# Mutations in a nanobody designed against an aminoglycoside phosphotransferase

The target was an aminoglycoside phosphotransferase from Hyphomicrobiales.

Target sequence: MSAVIQNDHDLIDAIDSLMRRMHDLGLPTRSMQGFYDVGEWLLCFEGAWMMAKDDPAHPLRREPSYQAIERYFADELA

Starting nanobody (VHH), numbered sequentially: EVQLVESGGRLVRTGGSLRLSCAASGFTSDTKGMGWFRQAPGKEREVVAAIYTKSGRTTHASFVKGRFTISRDNAKNTVYLQMNSLKPEDTAVYYCAATNTFALLDPEEYNYWGQGTQVTVSS

A model of the two together, with the target as the first chain:
Amino acid sequence: MSAVIQNDHDLIDAIDSLMRRMHDLGLPTRSMQGFYDVGEWLLCFEGAWMMAKDDPAHPLRREPSYQAIERYFADELA
Amino acid sequence: EVQLVESGGRLVRTGGSLRLSCAASGFTSDTKGMGWFRQAPGKEREVVAAIYTKSGRTTHASFVKGRFTISRDNAKNTVYLQMNSLKPEDTAVYYCAATNTFALLDPEEYNYWGQGTQVTVSS
């Protein structure tokens, strides 16, 4: 519910939440951090997306932040 | 072939506003984004703002967020840059460009460039 992305602020908050959750799960975020630092939000998200997109059971796929960002960029990811 | 034509650059006073336009044609399914870049004399070309062609979602370089806004008119394939609160340091040639990648903020990923339009901000 809180993961409905309507603007850049919402997007950045969702990416922050995703990266915090990835840290809690022990998943690497180093390559994502470089894109985050320069504001390449889609490329940042692709770090997580590439881990999870082909694994139906991947824990990231159940995360609200992951789902919201994937919907937000659905046209680009398709 | 992708073709890009900028317009709207002119002399304005500090604090003024200006809207640049970029008429684009020849996009393919591979065309992923468009961006505005600028280059002042003796400086490297730098990203100002960019937009994904499919979704229309935008991104901005951190230094211009809040003063400059990229937008588009999908019916005409025209991309705009609204520049507000202009300062002398915004003086530059402004370029419209297109990329086949999702790396919207990296000028080296852009393969199609307009001729540029001069913006000059006087004291």

Nothing was measured experimentally; all structures and outcomes described here are computational predictions.

## Step 1: K54→H

The CDR2 mutation K54→H gave a much lower predicted affinity than the starting design, which remained the reference. The lysine had rested against target D75, whereas the histidine variant could not be placed reliably on the target. Histidine is shorter and mostly uncharged at neutral pH, so the mutation may have removed a favorable positive charge beside the acidic target residues D75 and E76.

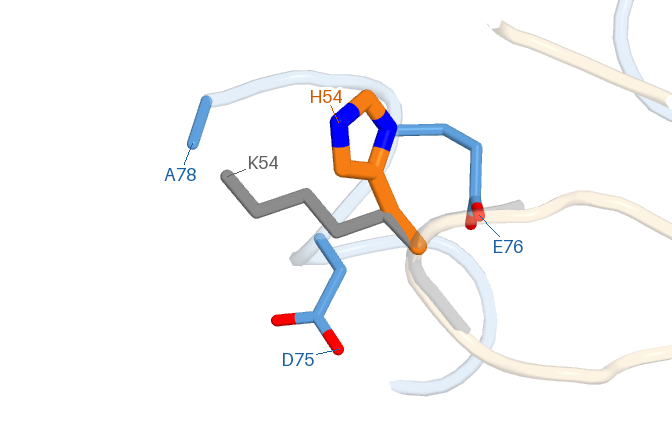
Binder K54→H, with the old side chain in gray, the new one in orange and target residues D75, E76 and A78 in blue. Throughout, dashed lines are the polar contacts of just the one model drawn; the description keeps to bonds found in a majority of the models.

## Step 2: S55→K

With S55→K, also in CDR2, predicted affinity was far lower, and the reference was unchanged. The serine had hydrogen-bonded to target E76 through both its backbone and its hydroxyl. No dependable binding mode emerged with lysine. Although a positive charge might seem suited to a glutamate, the long side chain probably could not reproduce this close-range geometry.

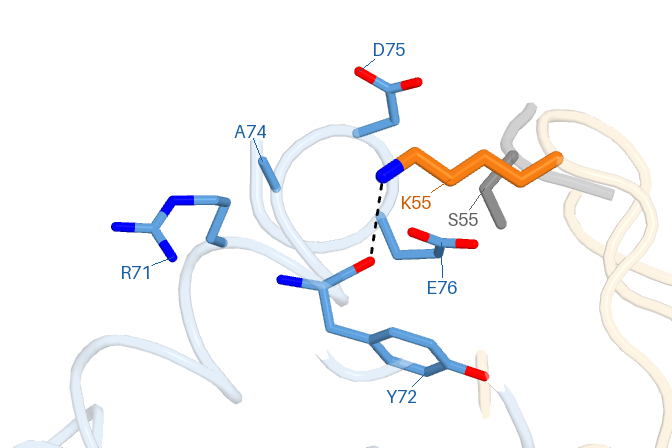
Binder S55→K beside target R71, Y72, D75 and E76.

## Step 3: F102→T

F102→T in CDR3 lowered predicted affinity and was not kept. The phenylalanine ring had lain against target L42 and E76, and with threonine the position of the nanobody became uncertain. A short, branched side chain may lack the reach to cover the hydrophobic surface of that leucine.

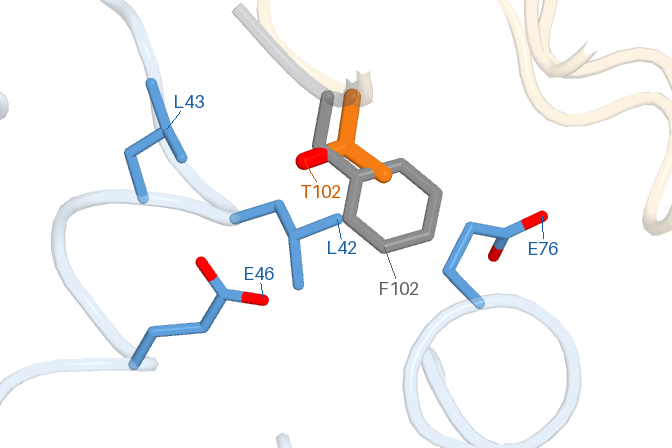
Binder F102→T with target L42, L43, E46 and E76.

## Step 4: Y52→V

Predicted affinity was much lower after Y52→V, so tyrosine stayed. In the reference, this CDR2 residue contacted target L42, F73 and E76, bridging hydrophobic side chains and the glutamate held by binder S55. The valine variant yielded no trustworthy complex. Valine is hydrophobic too, but it presumably offers too little surface to stand in for the ring.

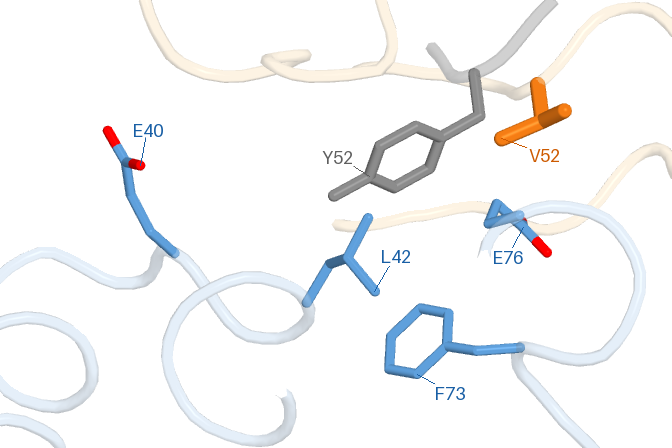
Binder Y52→V with target E40, L42, F73 and E76.

## Step 5: S55→A

S55→A left predicted affinity far lower than that of the reference and was discarded. Alanine lacks the hydroxyl through which serine had bonded to target E76, and the variant had no well-defined placement. Because added bulk cannot be the cause here, the result suggests that the hydroxyl itself mattered.

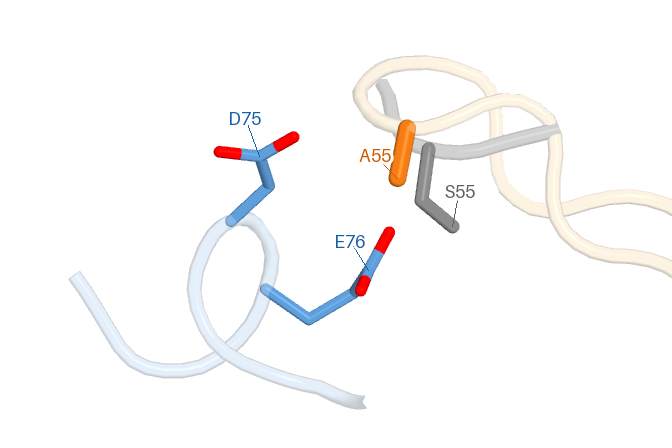
Binder S55→A next to target D75 and E76.

## Step 6: F102→K

F102→K gave a higher predicted affinity, and this variant became the reference. Like the phenylalanine, the lysine packed against target L42. It also formed a salt bridge with target E46 and replaced the ring's packing against target E76 with a hydrogen bond to that residue's backbone.

Lysine combines a hydrocarbon stem with a charged tip, which plausibly suits a leucine flanked by acidic residues. The threonine of step 3 had offered neither that length nor that charge.

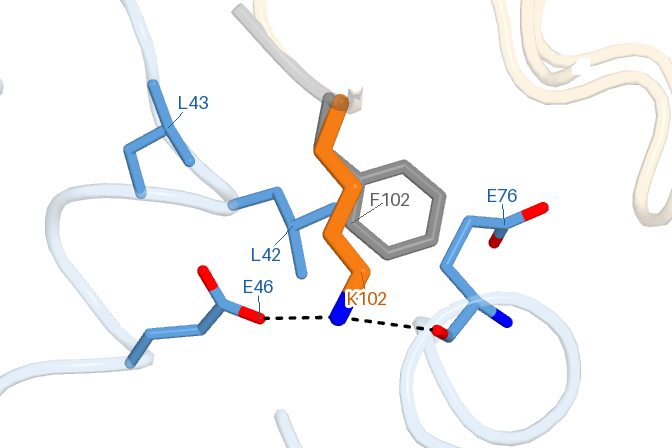
Binder F102→K among target L42, L43, E46 and E76.

## Step 7: R57→Q

On the reference now carrying K102, the CDR2 mutation R57→Q lowered predicted affinity sharply and was dropped. The arginine had lain along target Y72 and donated a hydrogen bond to its backbone. With glutamine, the complex could not be modelled with confidence. Glutamine can also donate hydrogen bonds, but it is shorter and neutral, and either difference could matter on this acidic surface.

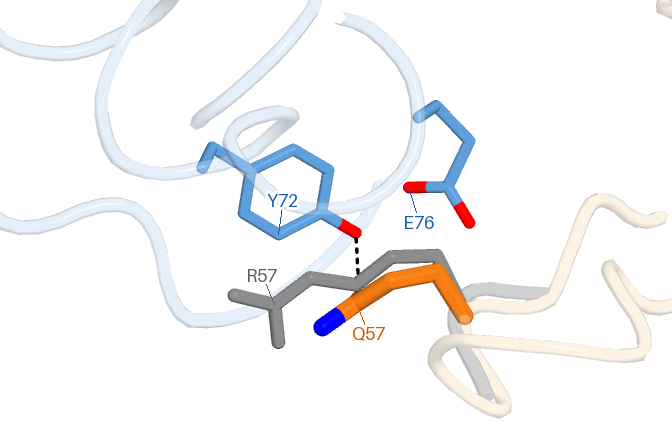
Binder R57→Q with target Y72 and E76.

## Step 8: K54→S

For K54→S, predicted affinity was much lower, and lysine was retained. The serine preserved the contact with target D75 and even added a hydrogen bond to target E76, so the contacts do not explain the loss. Both serine and the earlier histidine lack lysine's full positive charge, which points tentatively to a longer-range electrostatic contribution.

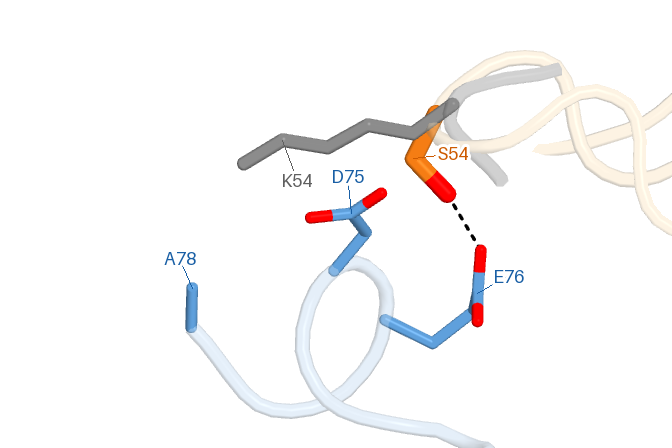
Binder K54→S near target D75, E76 and A78.

## Step 9: R57→Y

R57→Y resulted in a far lower predicted affinity and was not carried forward. Arginine's packing and hydrogen bond at target Y72 gave way to an unresolved binding mode. An aromatic ring could in principle stack on the target tyrosine, but it apparently did not substitute for a flexible chain ending in a charged donor.

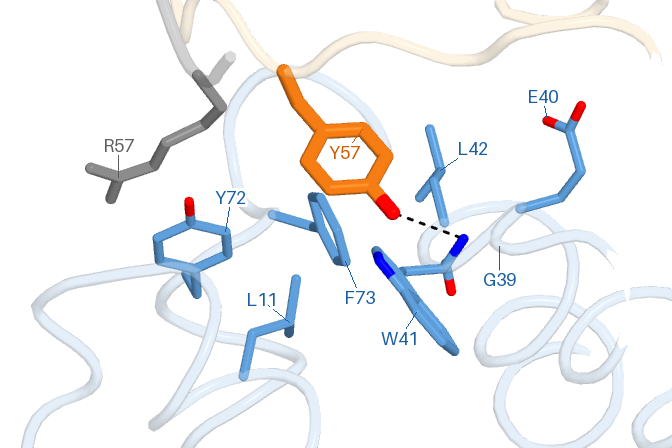
Binder R57→Y with surrounding target residues, including W41, L42, Y72 and F73.

## Step 10: S55→H

Introducing S55→H made predicted affinity much lower, leaving the reference as it was. In that reference, the serine sat against target D75 as well as bonding to target E76. The histidine variant found no convincing fit. Its ring can form hydrogen bonds, but it is probably too large for a position so close to the target helix.

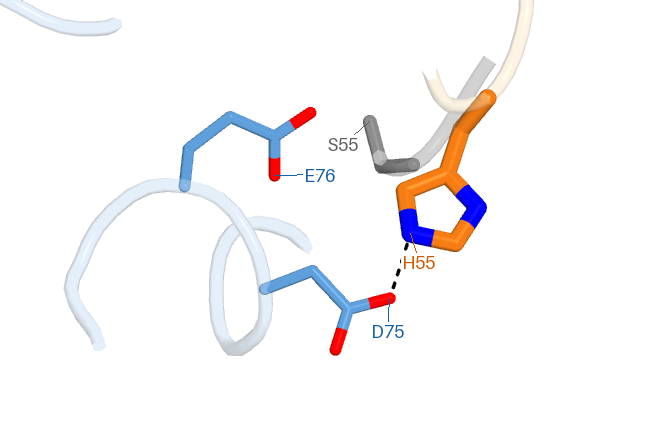
Binder S55→H beside target D75 and E76.

## Step 11: S55→N

Predicted affinity was also far lower with S55→N, and serine was kept. Asparagine is fairly small and polar, yet no reliable arrangement replaced the serine's contacts with target D75 and E76. Taken with lysine, alanine and histidine, this suggests that the site needed a hydrogen-bond donor at just the short distance a serine hydroxyl provides.

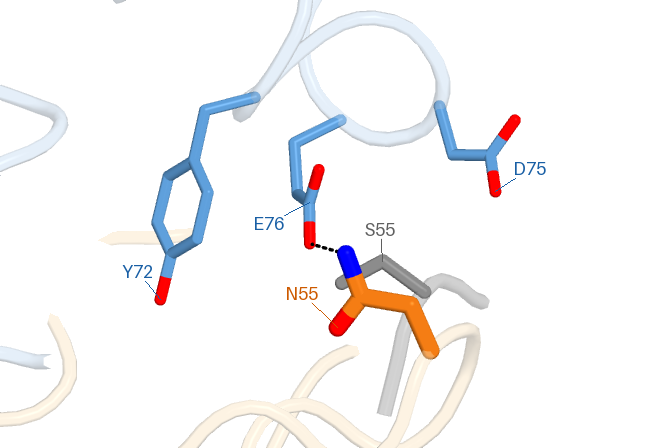
Binder S55→N with target Y72, D75 and E76.

## Step 12: L104→R

The CDR3 mutation L104→R greatly lowered predicted affinity and was set aside. The leucine had bonded to target E40 through its backbone, which arginine could in principle also do, but the variant's placement was uncertain. That contact alone does not account for the outcome. Leucine may help to shape the loop, a role that a positive charge near the glutamate would not replace.

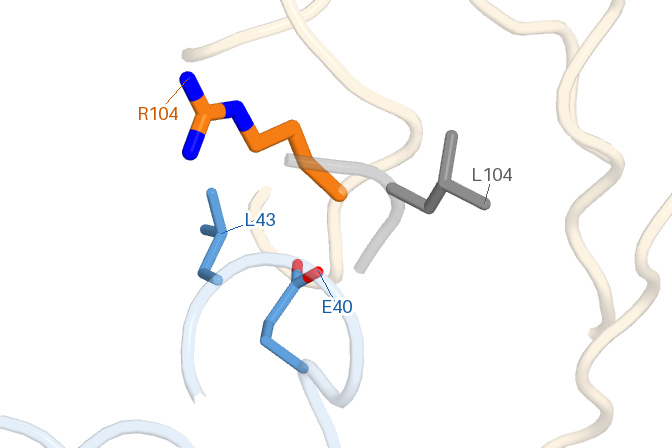
Binder L104→R, superimposed on the earlier design's pose, with target E40 and L43.

## Step 13: L105→Y

At the next CDR3 position, L105→Y gave a lower predicted affinity and was not adopted. Tyrosine maintained the leucine's packing against target G39 and E40 and its backbone hydrogen bond to E40, while also reaching target V38. The wider contact therefore brought no predicted benefit, perhaps because a large ring is awkward to accommodate against this target loop.

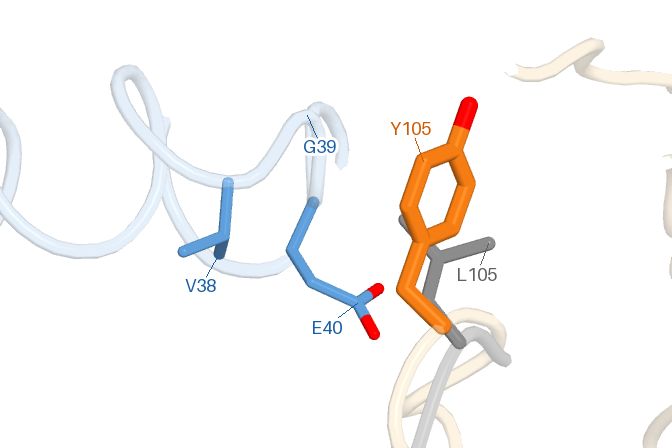
Binder L105→Y against target V38, G39 and E40.

## Step 14: L105→I

Predicted affinity was higher with L105→I, which joined K102 in the reference. Isoleucine made the same contacts as leucine, touching target G39 and E40 and bonding to E40 through its backbone. Elsewhere, the backbone of binder framework residue H60 gained a hydrogen bond to target D8.

The local contacts thus offer no explanation. Branching at the β-carbon restricts backbone motion, and it may have settled the loop and adjusted how the whole nanobody sat.

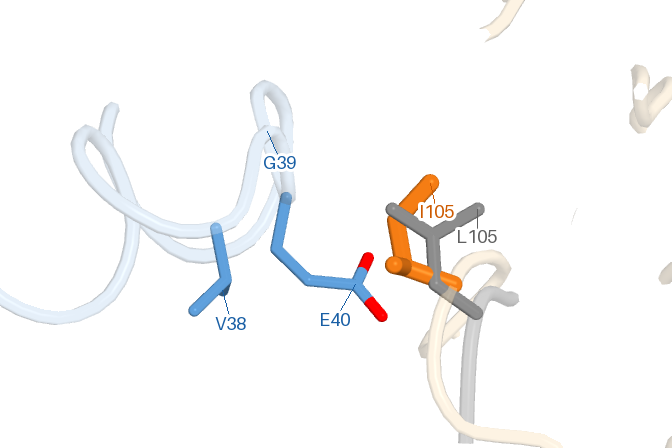
Binder L105→I against target V38, G39 and E40.

## Step 15: R57→W/T58→Y

Together, R57→W/T58→Y in CDR2 gave a much lower predicted affinity, and neither mutation was kept. The arginine had packed and hydrogen-bonded at target Y72, while the threonine only grazed target D8 and Y72. No credible complex was obtained with the adjacent aromatic residues. Their effects cannot be separated, although steps 7 and 9 suggest that losing the arginine could have been enough.

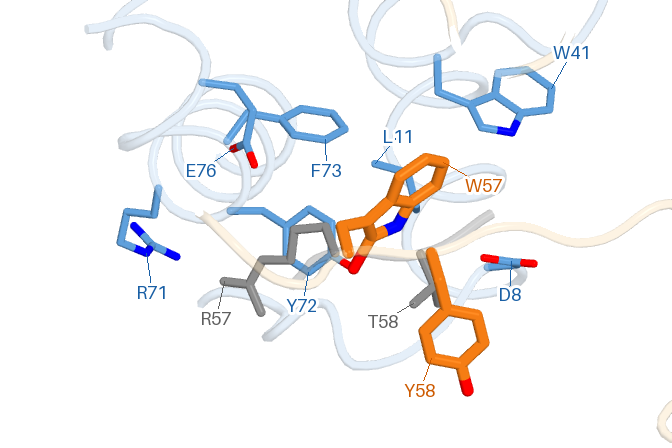
Binder R57→W/T58→Y with target residues including D8, W41, Y72 and F73.

## Step 16: R57→P

R57→P lowered predicted affinity, so arginine remained. Proline nestled against target Y72, F73 and E76 but could not donate the hydrogen bond to the Y72 backbone. Binder T59 gained hydrogen bonds to target W41 and the backbone of target G39, while binder S55 lost its backbone bond to target E76.

These shifts suggest a rearranged CDR2. The new contacts may have partly compensated for the missing arginine, since the penalty was milder than with glutamine or tyrosine.

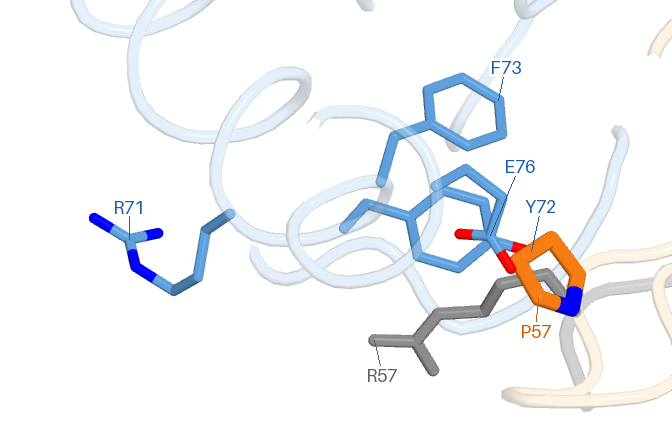
Binder R57→P with target R71, Y72, F73 and E76.

## Step 17: T58→V/I105→V

T58→V/I105→V produced a higher predicted affinity, and both mutations entered the reference. Binder V58, like the threonine before it, made only glancing contact with target D8 and Y72. Binder V105 kept the backbone hydrogen bond and packing at target E40, but leaned on target V38 instead of G39. In addition, binder R57 now reached target F73, and binder T59 hydrogen-bonded to target W41.

Both mutations preserve β-branching, and the new contacts suggest a subtly closer fit of CDR2. Neither was tested alone, so the gain belongs to the pair.

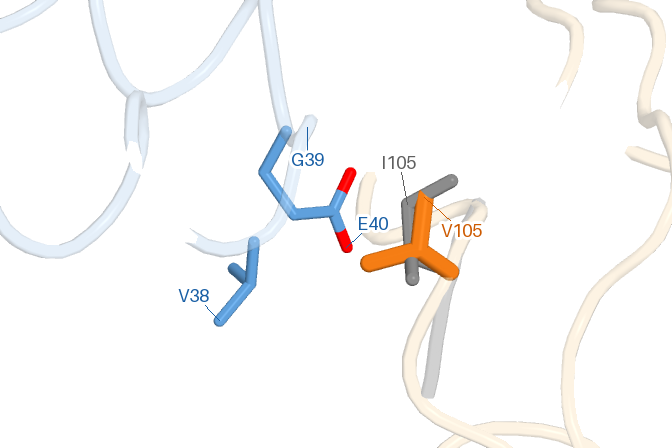
Binder I105→V with target V38, G39 and E40.

## Step 18: Y52→R

After Y52→R, predicted affinity was far lower, and the reference stood. Arginine still touched target L42 and E76 but lacked the tyrosine's contact with target F73, which binder R57 also lost. Along with the valine result, this suggests that position 52 needed a broad aromatic surface against the hydrophobic patch, and that a positive charge near the glutamate was no substitute.

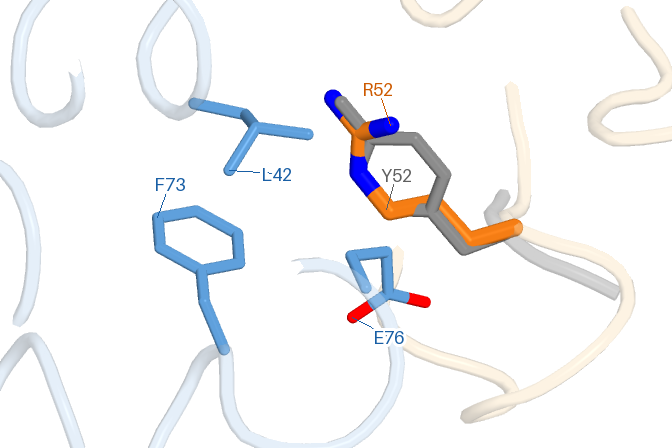
Binder Y52→R with target L42, F73 and E76.

## Step 19: T59→Y/V105→H

The combination T59→Y/V105→H led to a much lower predicted affinity and was rejected. Binder Y59 lay against target G39 but gave up the threonine's hydrogen bond to target W41. Binder H105 retained the valine's contacts and added a hydrogen bond to the backbone of target V38, while binder R57 parted from target F73. The larger side chains may have displaced CDR2, although the loss cannot be assigned to either one.

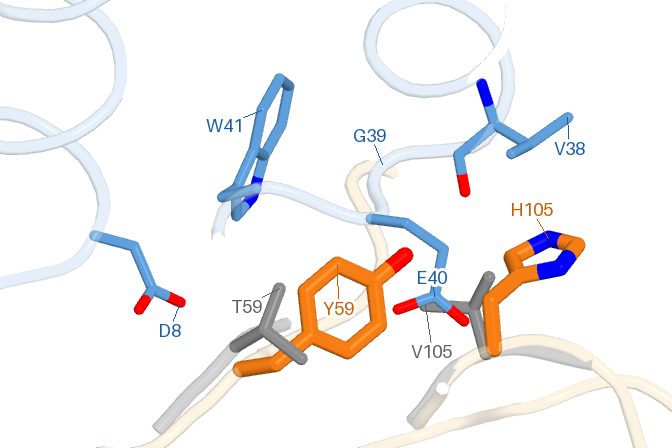
Binder T59→Y/V105→H with target D8, V38, G39, E40 and W41.

## Final design: T58→V/F102→K/L105→V

The best design was the reference established in step 17. Its predicted affinity was much higher than that of the starting nanobody, and its interface was modelled with confidence.

Final sequence: EVQLVESGGRLVRTGGSLRLSCAASGFTSDTKGMGWFRQAPGKEREVVAAIYTKSGRVTHASFVKGRFTISRDNAKNTVYLQMNSLKPEDTAVYYCAATNTKALVDPEEYNYWGQGTQVTVSS

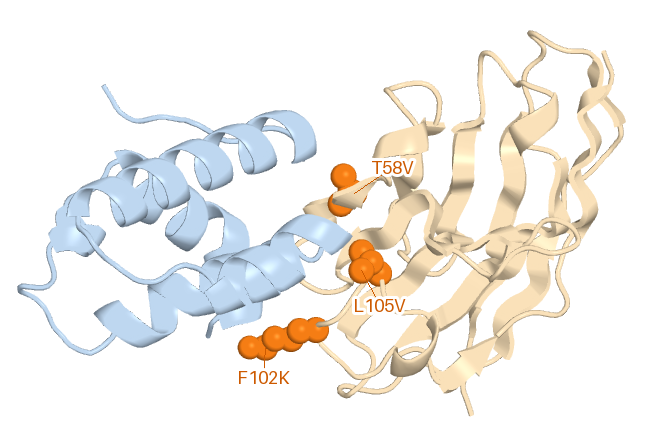
The whole final complex, with the target in pale blue, the binder in pale orange and the side chains that differ from the start as orange spheres.

The predictions favored a binder that met this acidic, partly hydrophobic surface with CDR2 and CDR3. In CDR2, they favored an aromatic Y52 against target L42 and F73, a positive K54 beside target D75, a small hydroxyl-bearing S55 bonded to target E76, and a long, charged R57 along target Y72 and F73. Hydrogen bonds from binder T59 to target W41 and from framework H60 to target D8 extended the interface, with a compact valine at binder position 58.

In CDR3, they favored lysine at position 102, covering target L42 while pairing with target E46. Leucine was preferred to arginine at position 104, and a compact, β-branched aliphatic residue did best at 105, with the backbones of both positions bonded to target E40.

The predictions argued against replacing binder Y52, K54, S55 or R57, shortening residue 102, or placing a ring at 105. Rings at 58 and 59 also fared poorly, though only paired mutations were tested. Despite the target's acidity, added positive charge was unfavorable at binder positions 52, 55 and 104. It raised predicted affinity only at 102, where the side chain preserved hydrophobic packing and also reached a carboxylate.